The site on tyrosine recombinase XerD poses a mixed chemical problem: positively charged arginines lie alongside histidines and nonpolar helical surface. A minibinder, here of 68 residues, has to accommodate charge and grease together. All structures and binding outcomes below are computer predictions, not measurements.

Target sequence: MADRTVKAYVRAVRQLAEFLKRSPEEVCDDHIREYFLHLKNDRRFANGSLRVSLAGIRFFYRNTCRREFPSLDLLRLQSINALPEVITIKQVHQIVDATTTLRMRTYFWTVYSLGLRLNEGLHLQVGDIDAARGLVHIHRGKGAKDRYITLPTSTLLMLREYWVTHRNKRWLFPADGRNHTLAKKGVSVAKTPMSEAAVQGAMKLITTKIDFGKKVSLHTLRHSYATHLLEAGVSLKFIQQASRS

Starting binder: ETIYETPQEAIDALLSSTDPFNILIGEALQERFQEAAEEGEEISLEELLDRQEEVYDEVHEEVQDELQ

Here is the predicted structure of the unmutated complex.
Amino acid sequence: MADRTVKAYVRAVRQLAEFLKRSPEEVCDDHIREYFLHLKNDRRFANGSLRVSLAGIRFFYRNTCRREFPSLDLLRLQSINALPEVITIKQVHQIVDATTTLRMRTYFWTVYSLGLRLNEGLHLQVGDIDAARGLVHIHRGKGAKDRYITLPTSTLLMLREYWVTHRNKRWLFPADGRNHTLAKKGVSVAKTPMSEAAVQGAMKLITTKIDFGKKVSLHTLRHSYATHLLEAGVSLKFIQQASRS
Amino acid sequence: ETIYETPQEAIDALLSSTDPFNILIGEALQERFQEAAEEGEEISLEELLDRQEEVYDEVHEEVQDELQ
């Protein structure tokens, strides 16, 4: 630990003690919340200084008193991730090709090619596909507007290929039963879609096998979709402008 | 992991990204941050995170609608 960091942590704990005028053992979560409100509102600390104070106080209590404070955990939840990760189209194909089942291959490609949230993909229903118009109906629920998105032919073909293996009347991605005699009715009669844990676990397995050099998740597929659309759209405008002359 | 001290630093990082979608997110956040400042509101880091998620979804759907 750098000397500058140690000095900052010691100062943070000292300043806490001076403010509260209590032994460290007598400090409760309400005292911690009061102190950080004081730092923010009375002392006008910048967020970076607040984070240093938080880190020092957390370090001291964890290592000296074996204590945690919920108020410190709330402050830690305010960290910002301003640069979401993106992967290339080639890396998307690496993920899709690394899946071991047609189910997961179809699911990952569907989420990427339609720009879906994880749960939007899981909840796709047979009735949501309008093959004649080339559209997919995405249900937002809870008063948010439903939307329709263009269904690429390659995605429709993969969805059909997977669907004929399960023929579930409602779910494009039905939950599978564990291999159990009573569960042999399985996917064709499943009343629920695949679980979130199943698809997150499949992604974790892939990222264990392939080092992408960055954090990759289902959200990464959705983010990359938007980036790739923009990149393709800029290229089209470039071509259209060149044809004017 | 990059940690930013102010909302404006986080916005600036998005605007400086080589990823065009991150730039659009940064532009939308910059507009909302500027509007709040003109109304005399301070935006906390937590409020920026909440707005980034809302802006993310709005811009994502706009890009999809425009370019699909």

Each variant mutates the template, the best binder so far, which changes only when a variant beats it.

## Position 28

Problem: Binder A28, in helix 2, has no steady target contact. What does A28G do?

Solution: Computed binding goes down, and the model cannot place the binder confidently. Glycine's flexibility may weaken the helix.

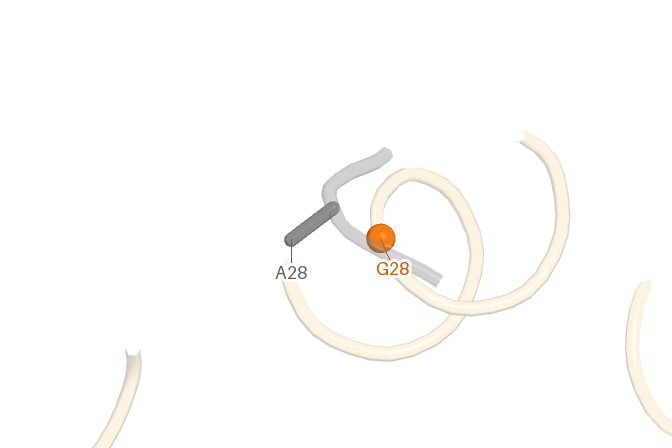
A28G on the template's pose, with no target residue close enough to draw; close-ups show old side chains gray, new ones orange and target residues blue. Only one of the repeated predictions is pictured each time, with dashes for its possible hydrogen bonds; a bond that most other predictions lack is treated as absent in the text.

## Position 2

Problem: Binder T2, in the opening loop, grazes target I80. How does T2Y fare?

Solution: It is a poorer predicted binder, with no reliable pose. So faint an original contact does little to explain why.

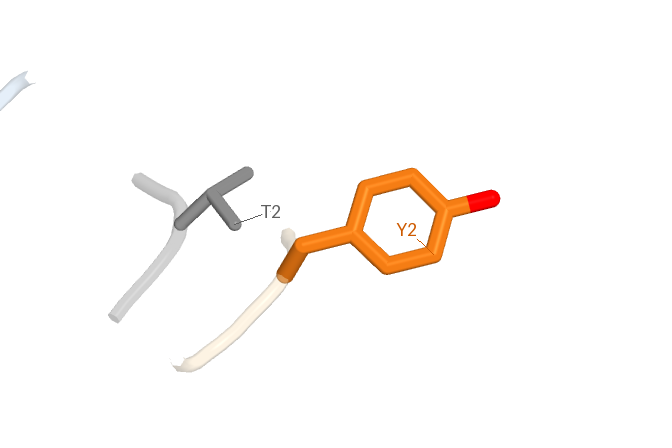
T2Y on the template's pose, with no target residue close enough to draw.

## Position 49

Problem: Binder L49, in helix 3, rests against target S79. Does L49S matter?

Solution: Computed binding is about level. The pose shifts, S49 makes no steady contact, and binder Y4 leaves target I80, suggesting these contacts contribute little.

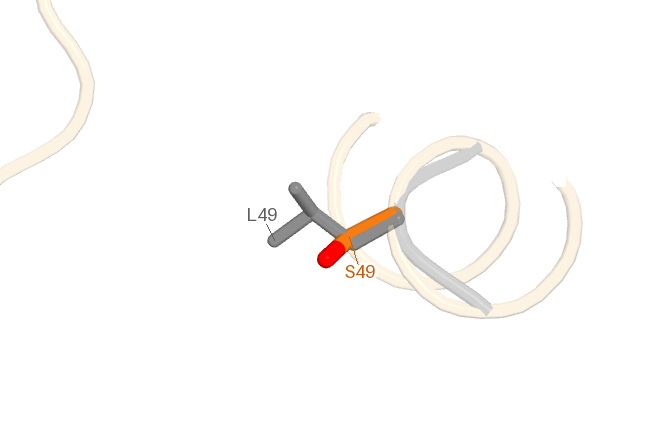
L49S, with the old binder on the new pose and no target residue close enough to draw.

## Positions 4, 13, 45 and 56

Problem: Binder Y4 touches target I80, A13 brushes target L83, and L45 has no steady partner. Binder Y56 lies against target H219 and H223, hydrogen-bonding to the latter. What follows from Y4W+A13V+L45I+Y56F?

Solution: The variant is predicted to bind worse, and its placement is uncertain. Losing the Y56 hydroxyl could matter, but no mutation is tested alone.

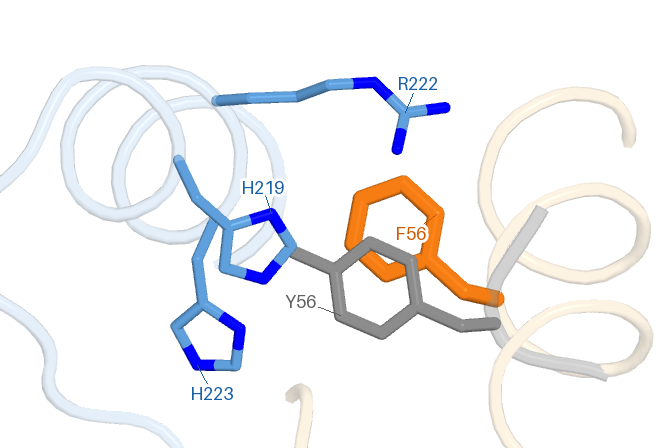
Y56F on the template's pose, near target H219, R222 and H223.

## Position 46

Problem: Binder E46, early in helix 3, has no lasting target contact. What about E46P?

Solution: Computed binding goes up, and E46P enters the template. P46 also lacks a partner, but the pose shifts and binder E1 hydrogen-bonds to target S79. Proline often suits a helix's first turn, so the benefit may be structural.

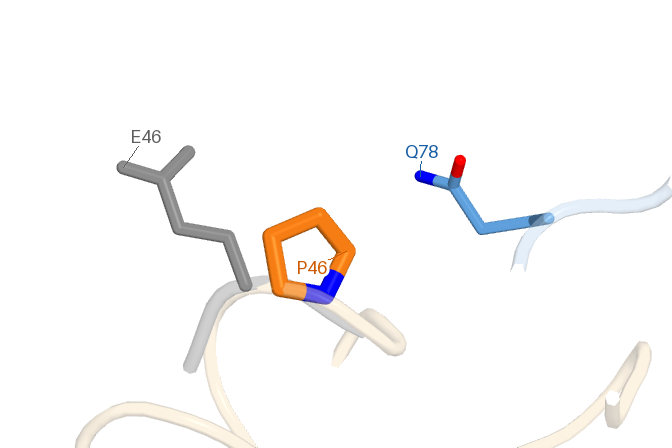
E46P near target Q78, with the old binder on the new pose.

## Position 57

Problem: Binder D57, in helix 3, forms salt bridges with target R117 and R222. How does the longer acid of D57E compare?

Solution: It is predicted to bind far worse, with no dependable pose. Charge is preserved, so the extra length may fit poorly in this particular template.

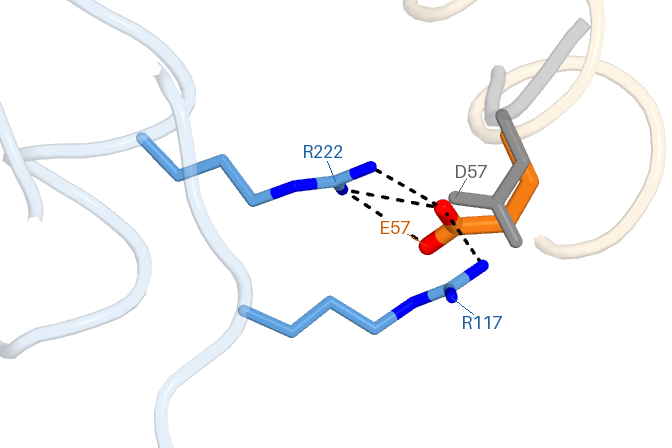
D57E with target R117 and R222.

## Position 64

Problem: Binder Q64, in helix 3, hydrogen-bonds to target Y225 and the L114 backbone, and nestles against I149 and Y225. What does Q64Y bring?

Solution: Computed binding goes down sharply, and no trustworthy pose emerges. A bulky ring probably cannot reproduce the slender amide's hydrogen bonds.

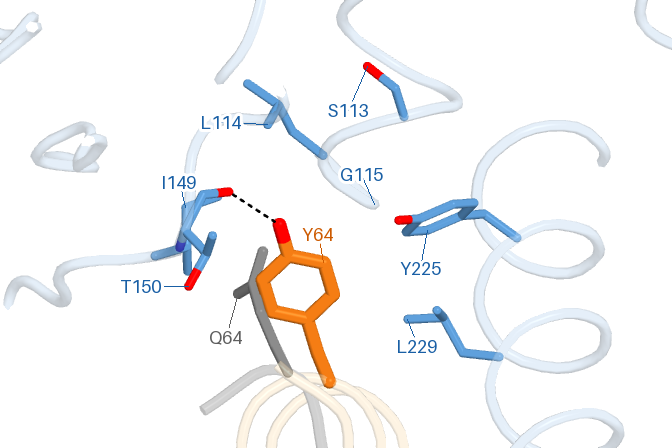
Q64Y amid target residues including L114, I149 and Y225.

## Positions 9 and 14

Problem: In binder helix 1, E9 has no steady partner and L14 leans on target L83. How does E9Y+L14V perform?

Solution: It is a much poorer predicted binder, without a confident placement. Valine may shorten the reach to L83 or weaken the helix, though E9Y could also be responsible.

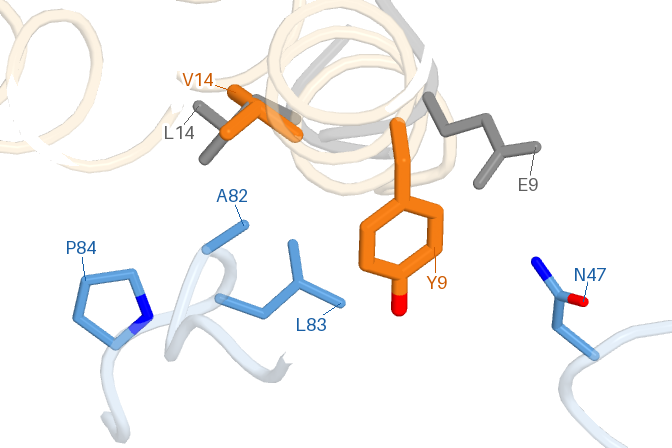
E9Y+L14V on the template's pose, near target N47, A82, L83 and P84.

## Position 60

Problem: Binder H60, in helix 3, sits against target G115, R222, Y225 and A226 and hydrogen-bonds to the R222 backbone. What is the effect of H60F?

Solution: The variant is predicted to bind better and becomes the template. F60 keeps the same neighbours without the hydrogen bond, and the bond from binder E1 to target S79 also goes. This pocket seems to prefer a nonpolar ring.

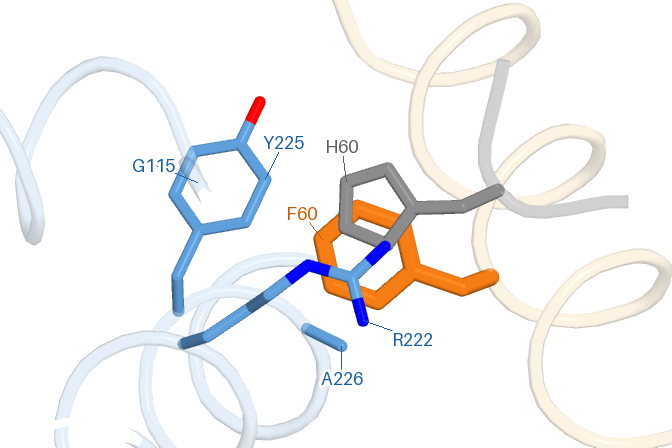
H60F with target G115, R222, Y225 and A226.

## Position 27

Problem: Binder E27, in helix 2, makes no consistent target contact. Does E27M change anything?

Solution: Computed binding hardly moves. Binder Y4 gains contact with target A82, but methionine finds no partner, which may explain the indifference.

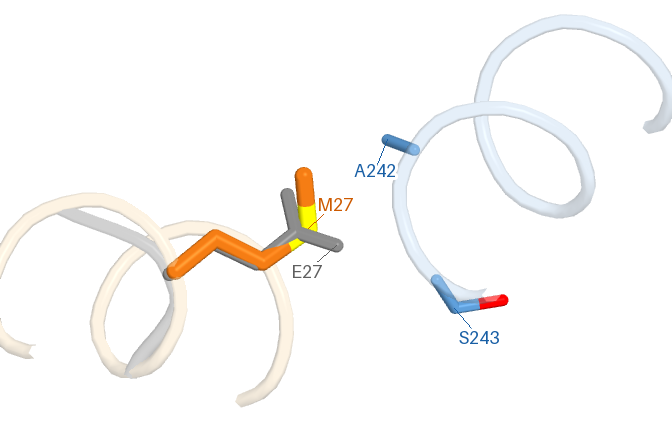
E27M near target A242 and S243, with the old binder on the new pose.

## Position 57 again

Problem: Binder D57 still pairs with target R117 and R222. What happens with D57I?

Solution: Computed binding goes down. I57 only skims R117, and the lost salt bridges are the likely cost.

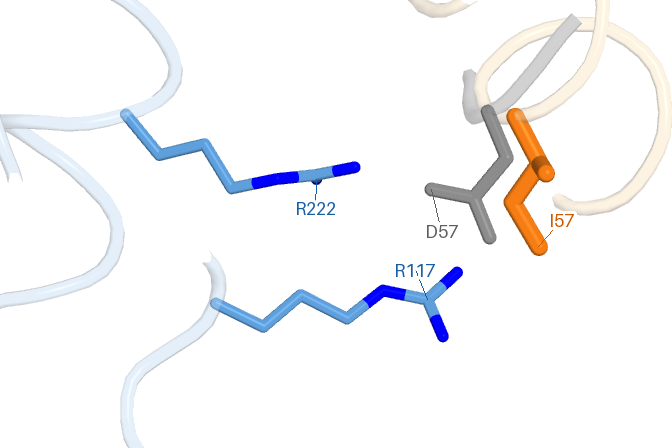
D57I with target R117 and R222.

## Position 22

Problem: Binder N22, in helix 2, hydrogen-bonds to target H223. How does N22L compare?

Solution: It is predicted to bind about equally well. L22 settles against target L83 and H223, while binder L14 loses L83, so gains and losses may cancel.

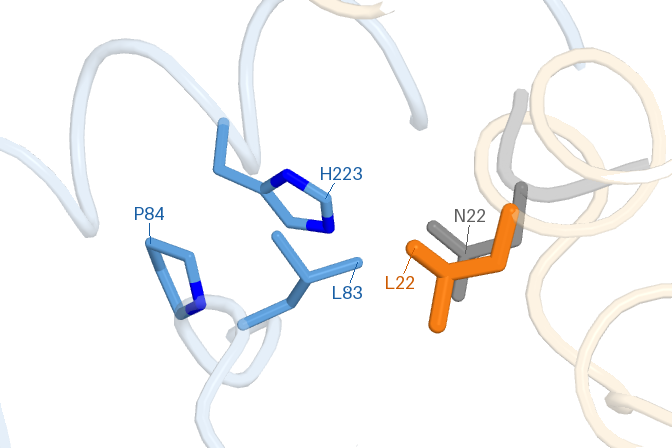
N22L with target L83, P84 and H223.

## Positions 2 and 50

Problem: Binder T2 now brushes target K40, Q78 and N81, while D50, in helix 3, has no steady partner. What does T2Y+D50E do?

Solution: This is a better predicted binder, and both mutations are carried forward. The pose shifts, but neither new residue holds the target, so contacts leave the gain unexplained. T2Y alone hurt the starting design, suggesting that context matters.

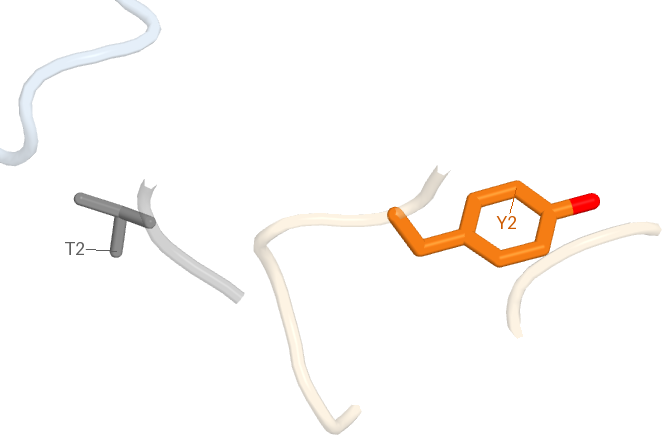
T2Y, with the old binder on the new pose and no target residue close enough to draw.

## Position 18

Problem: Binder T18, in the loop before helix 2, lacks a steady target contact. What comes of T18D?

Solution: Computed binding is essentially unchanged. The added charge finds no lasting partner in this template.

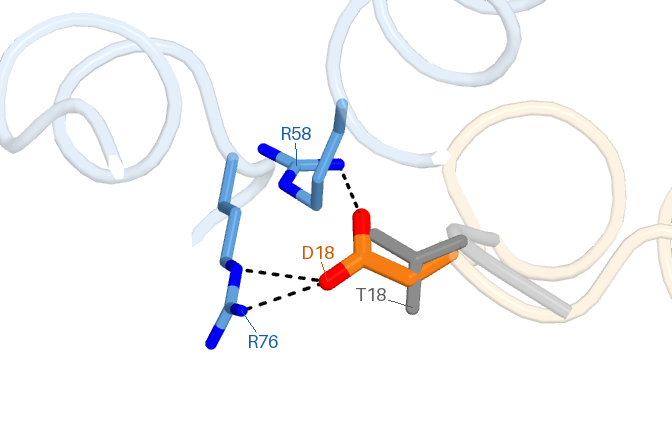
T18D near target R58 and R76.

## Position 60 again

Problem: Binder F60 lies among target G115, R222, Y225 and A226. How does F60I fare?

Solution: It is predicted to bind much worse. I60 retains only R222, and the pose shifts. Binder Y56 trades its hydrogen bond to the target H223 side chain for one to the backbone, and binder Q64 loses its bond to target Y225. Since histidine and phenylalanine both fit, a flat ring probably matters beyond greasiness.

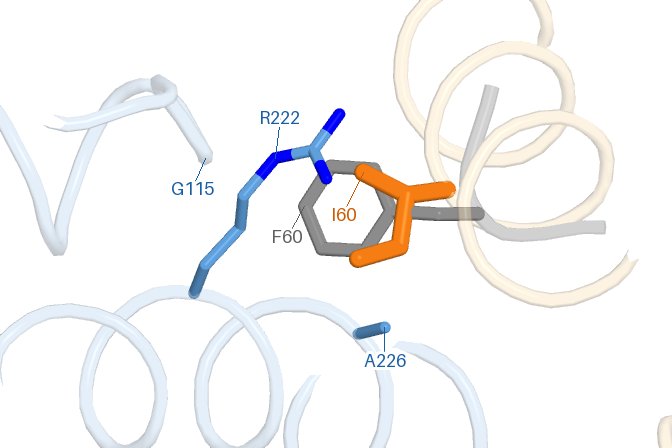
F60I near target G115, R222 and A226, with the old binder on the new pose.

## Positions 18, 57, 66 and 67

Problem: Binder T18 and E66 have no steady partners, and D57 bridges target R117 and R222. Binder L67, ending helix 3, touches target L229 and L230. What does T18D+D57E+E66K+L67F yield?

Solution: Computed binding goes up, and all four join the template. D18 forms salt bridges with target R58 and R76, E57 keeps R117 and R222, and K66 pairs with target D3. F67 adds target A2 and G233 to its contacts. Matched charges and broader packing plausibly help, but credit cannot be divided. Alone, in earlier templates, T18D was neutral and D57E very damaging.

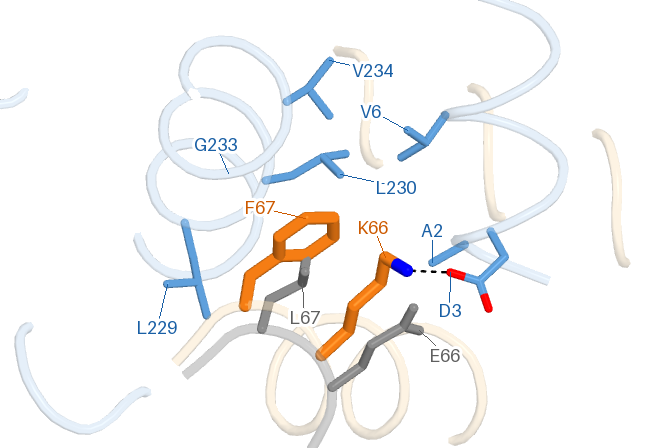
E66K+L67F with target residues including A2, D3, L229, L230 and G233.

## Positions 13, 15, 18 and 67

Problem: In binder helix 1, A13 and L15 graze target L83 and R51 respectively. Binder D18 pairs with target R58 and R76, and F67 covers target A2, L229, L230 and G233. What about A13Y+L15Y+D18Y+F67M?

Solution: It is a far poorer predicted binder. The pose shifts, no new tyrosine makes steady contact, M67 keeps only L229 and G233, and binder K66 loses its bridge to target D3. Lost charge pairing and packing may both contribute.

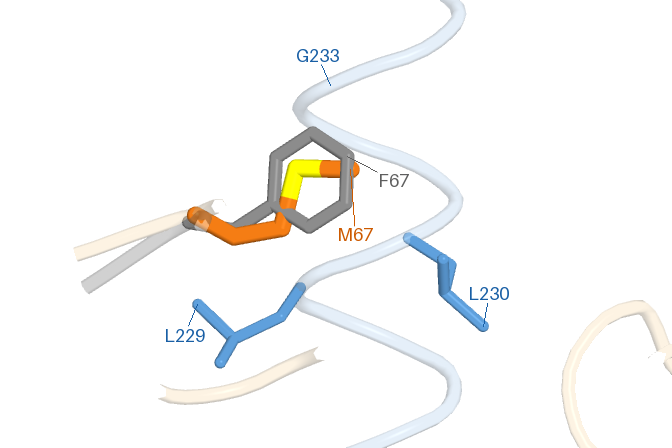
F67M near target L229, L230 and G233, with the old binder on the new pose.

## Position 61

Problem: Binder E61, in helix 3, forms salt bridges with target R140 and R147. What does the shorter acid of E61D do?

Solution: Computed binding stays about the same, so the template stands. D61 holds only R140, and binder D18 loses target R76, suggesting some slack in the charged network.

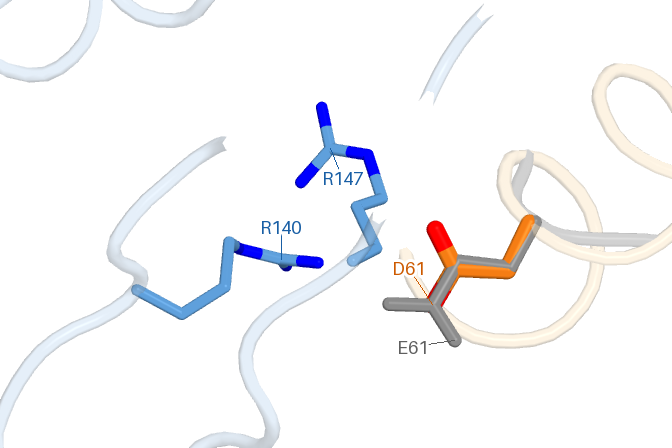
E61D near target R140 and R147, with the old binder on the new pose.

## What the predictions favor

The best design carries T2Y+T18D+E46P+D50E+D57E+H60F+E66K+L67F. It is predicted to bind far better than the start, with a confidently modelled interface.

Final binder: EYIYETPQEAIDALLSSDDPFNILIGEALQERFQEAAEEGEEISLPELLERQEEVYEEVFEEVQDKFQ

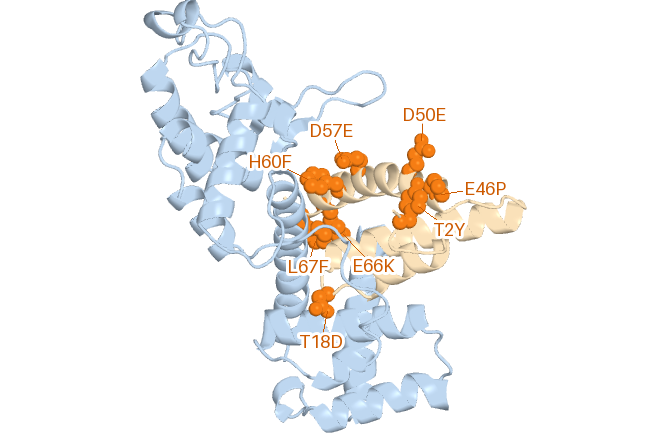
The final complex, with target pale blue, binder pale orange and side chains that differ from the start as orange spheres.

Binder helix 3 carries much of the interface. The predictions favor a nonpolar ring at 60, against target G115, R222, Y225 and A226, and glutamine at 64, hydrogen-bonding to target L114, R147 and Y225. Position 57 wants an acid for target R117 and R222, its preferred length depending on context. Either acid serves at 61, beside target R140.

Binder D18, K66 and F67 suit their charged and nonpolar neighbours, though they improve computed binding only as tested in a group. Binder D19, P20, F21 and Y56 engage the target helix around H223 and T227, but none is tested alone. Away from the interface, proline is favored at binder position 46.

The predictions argue against isoleucine at binder positions 57 or 60, tyrosine at 64 and glycine at 28.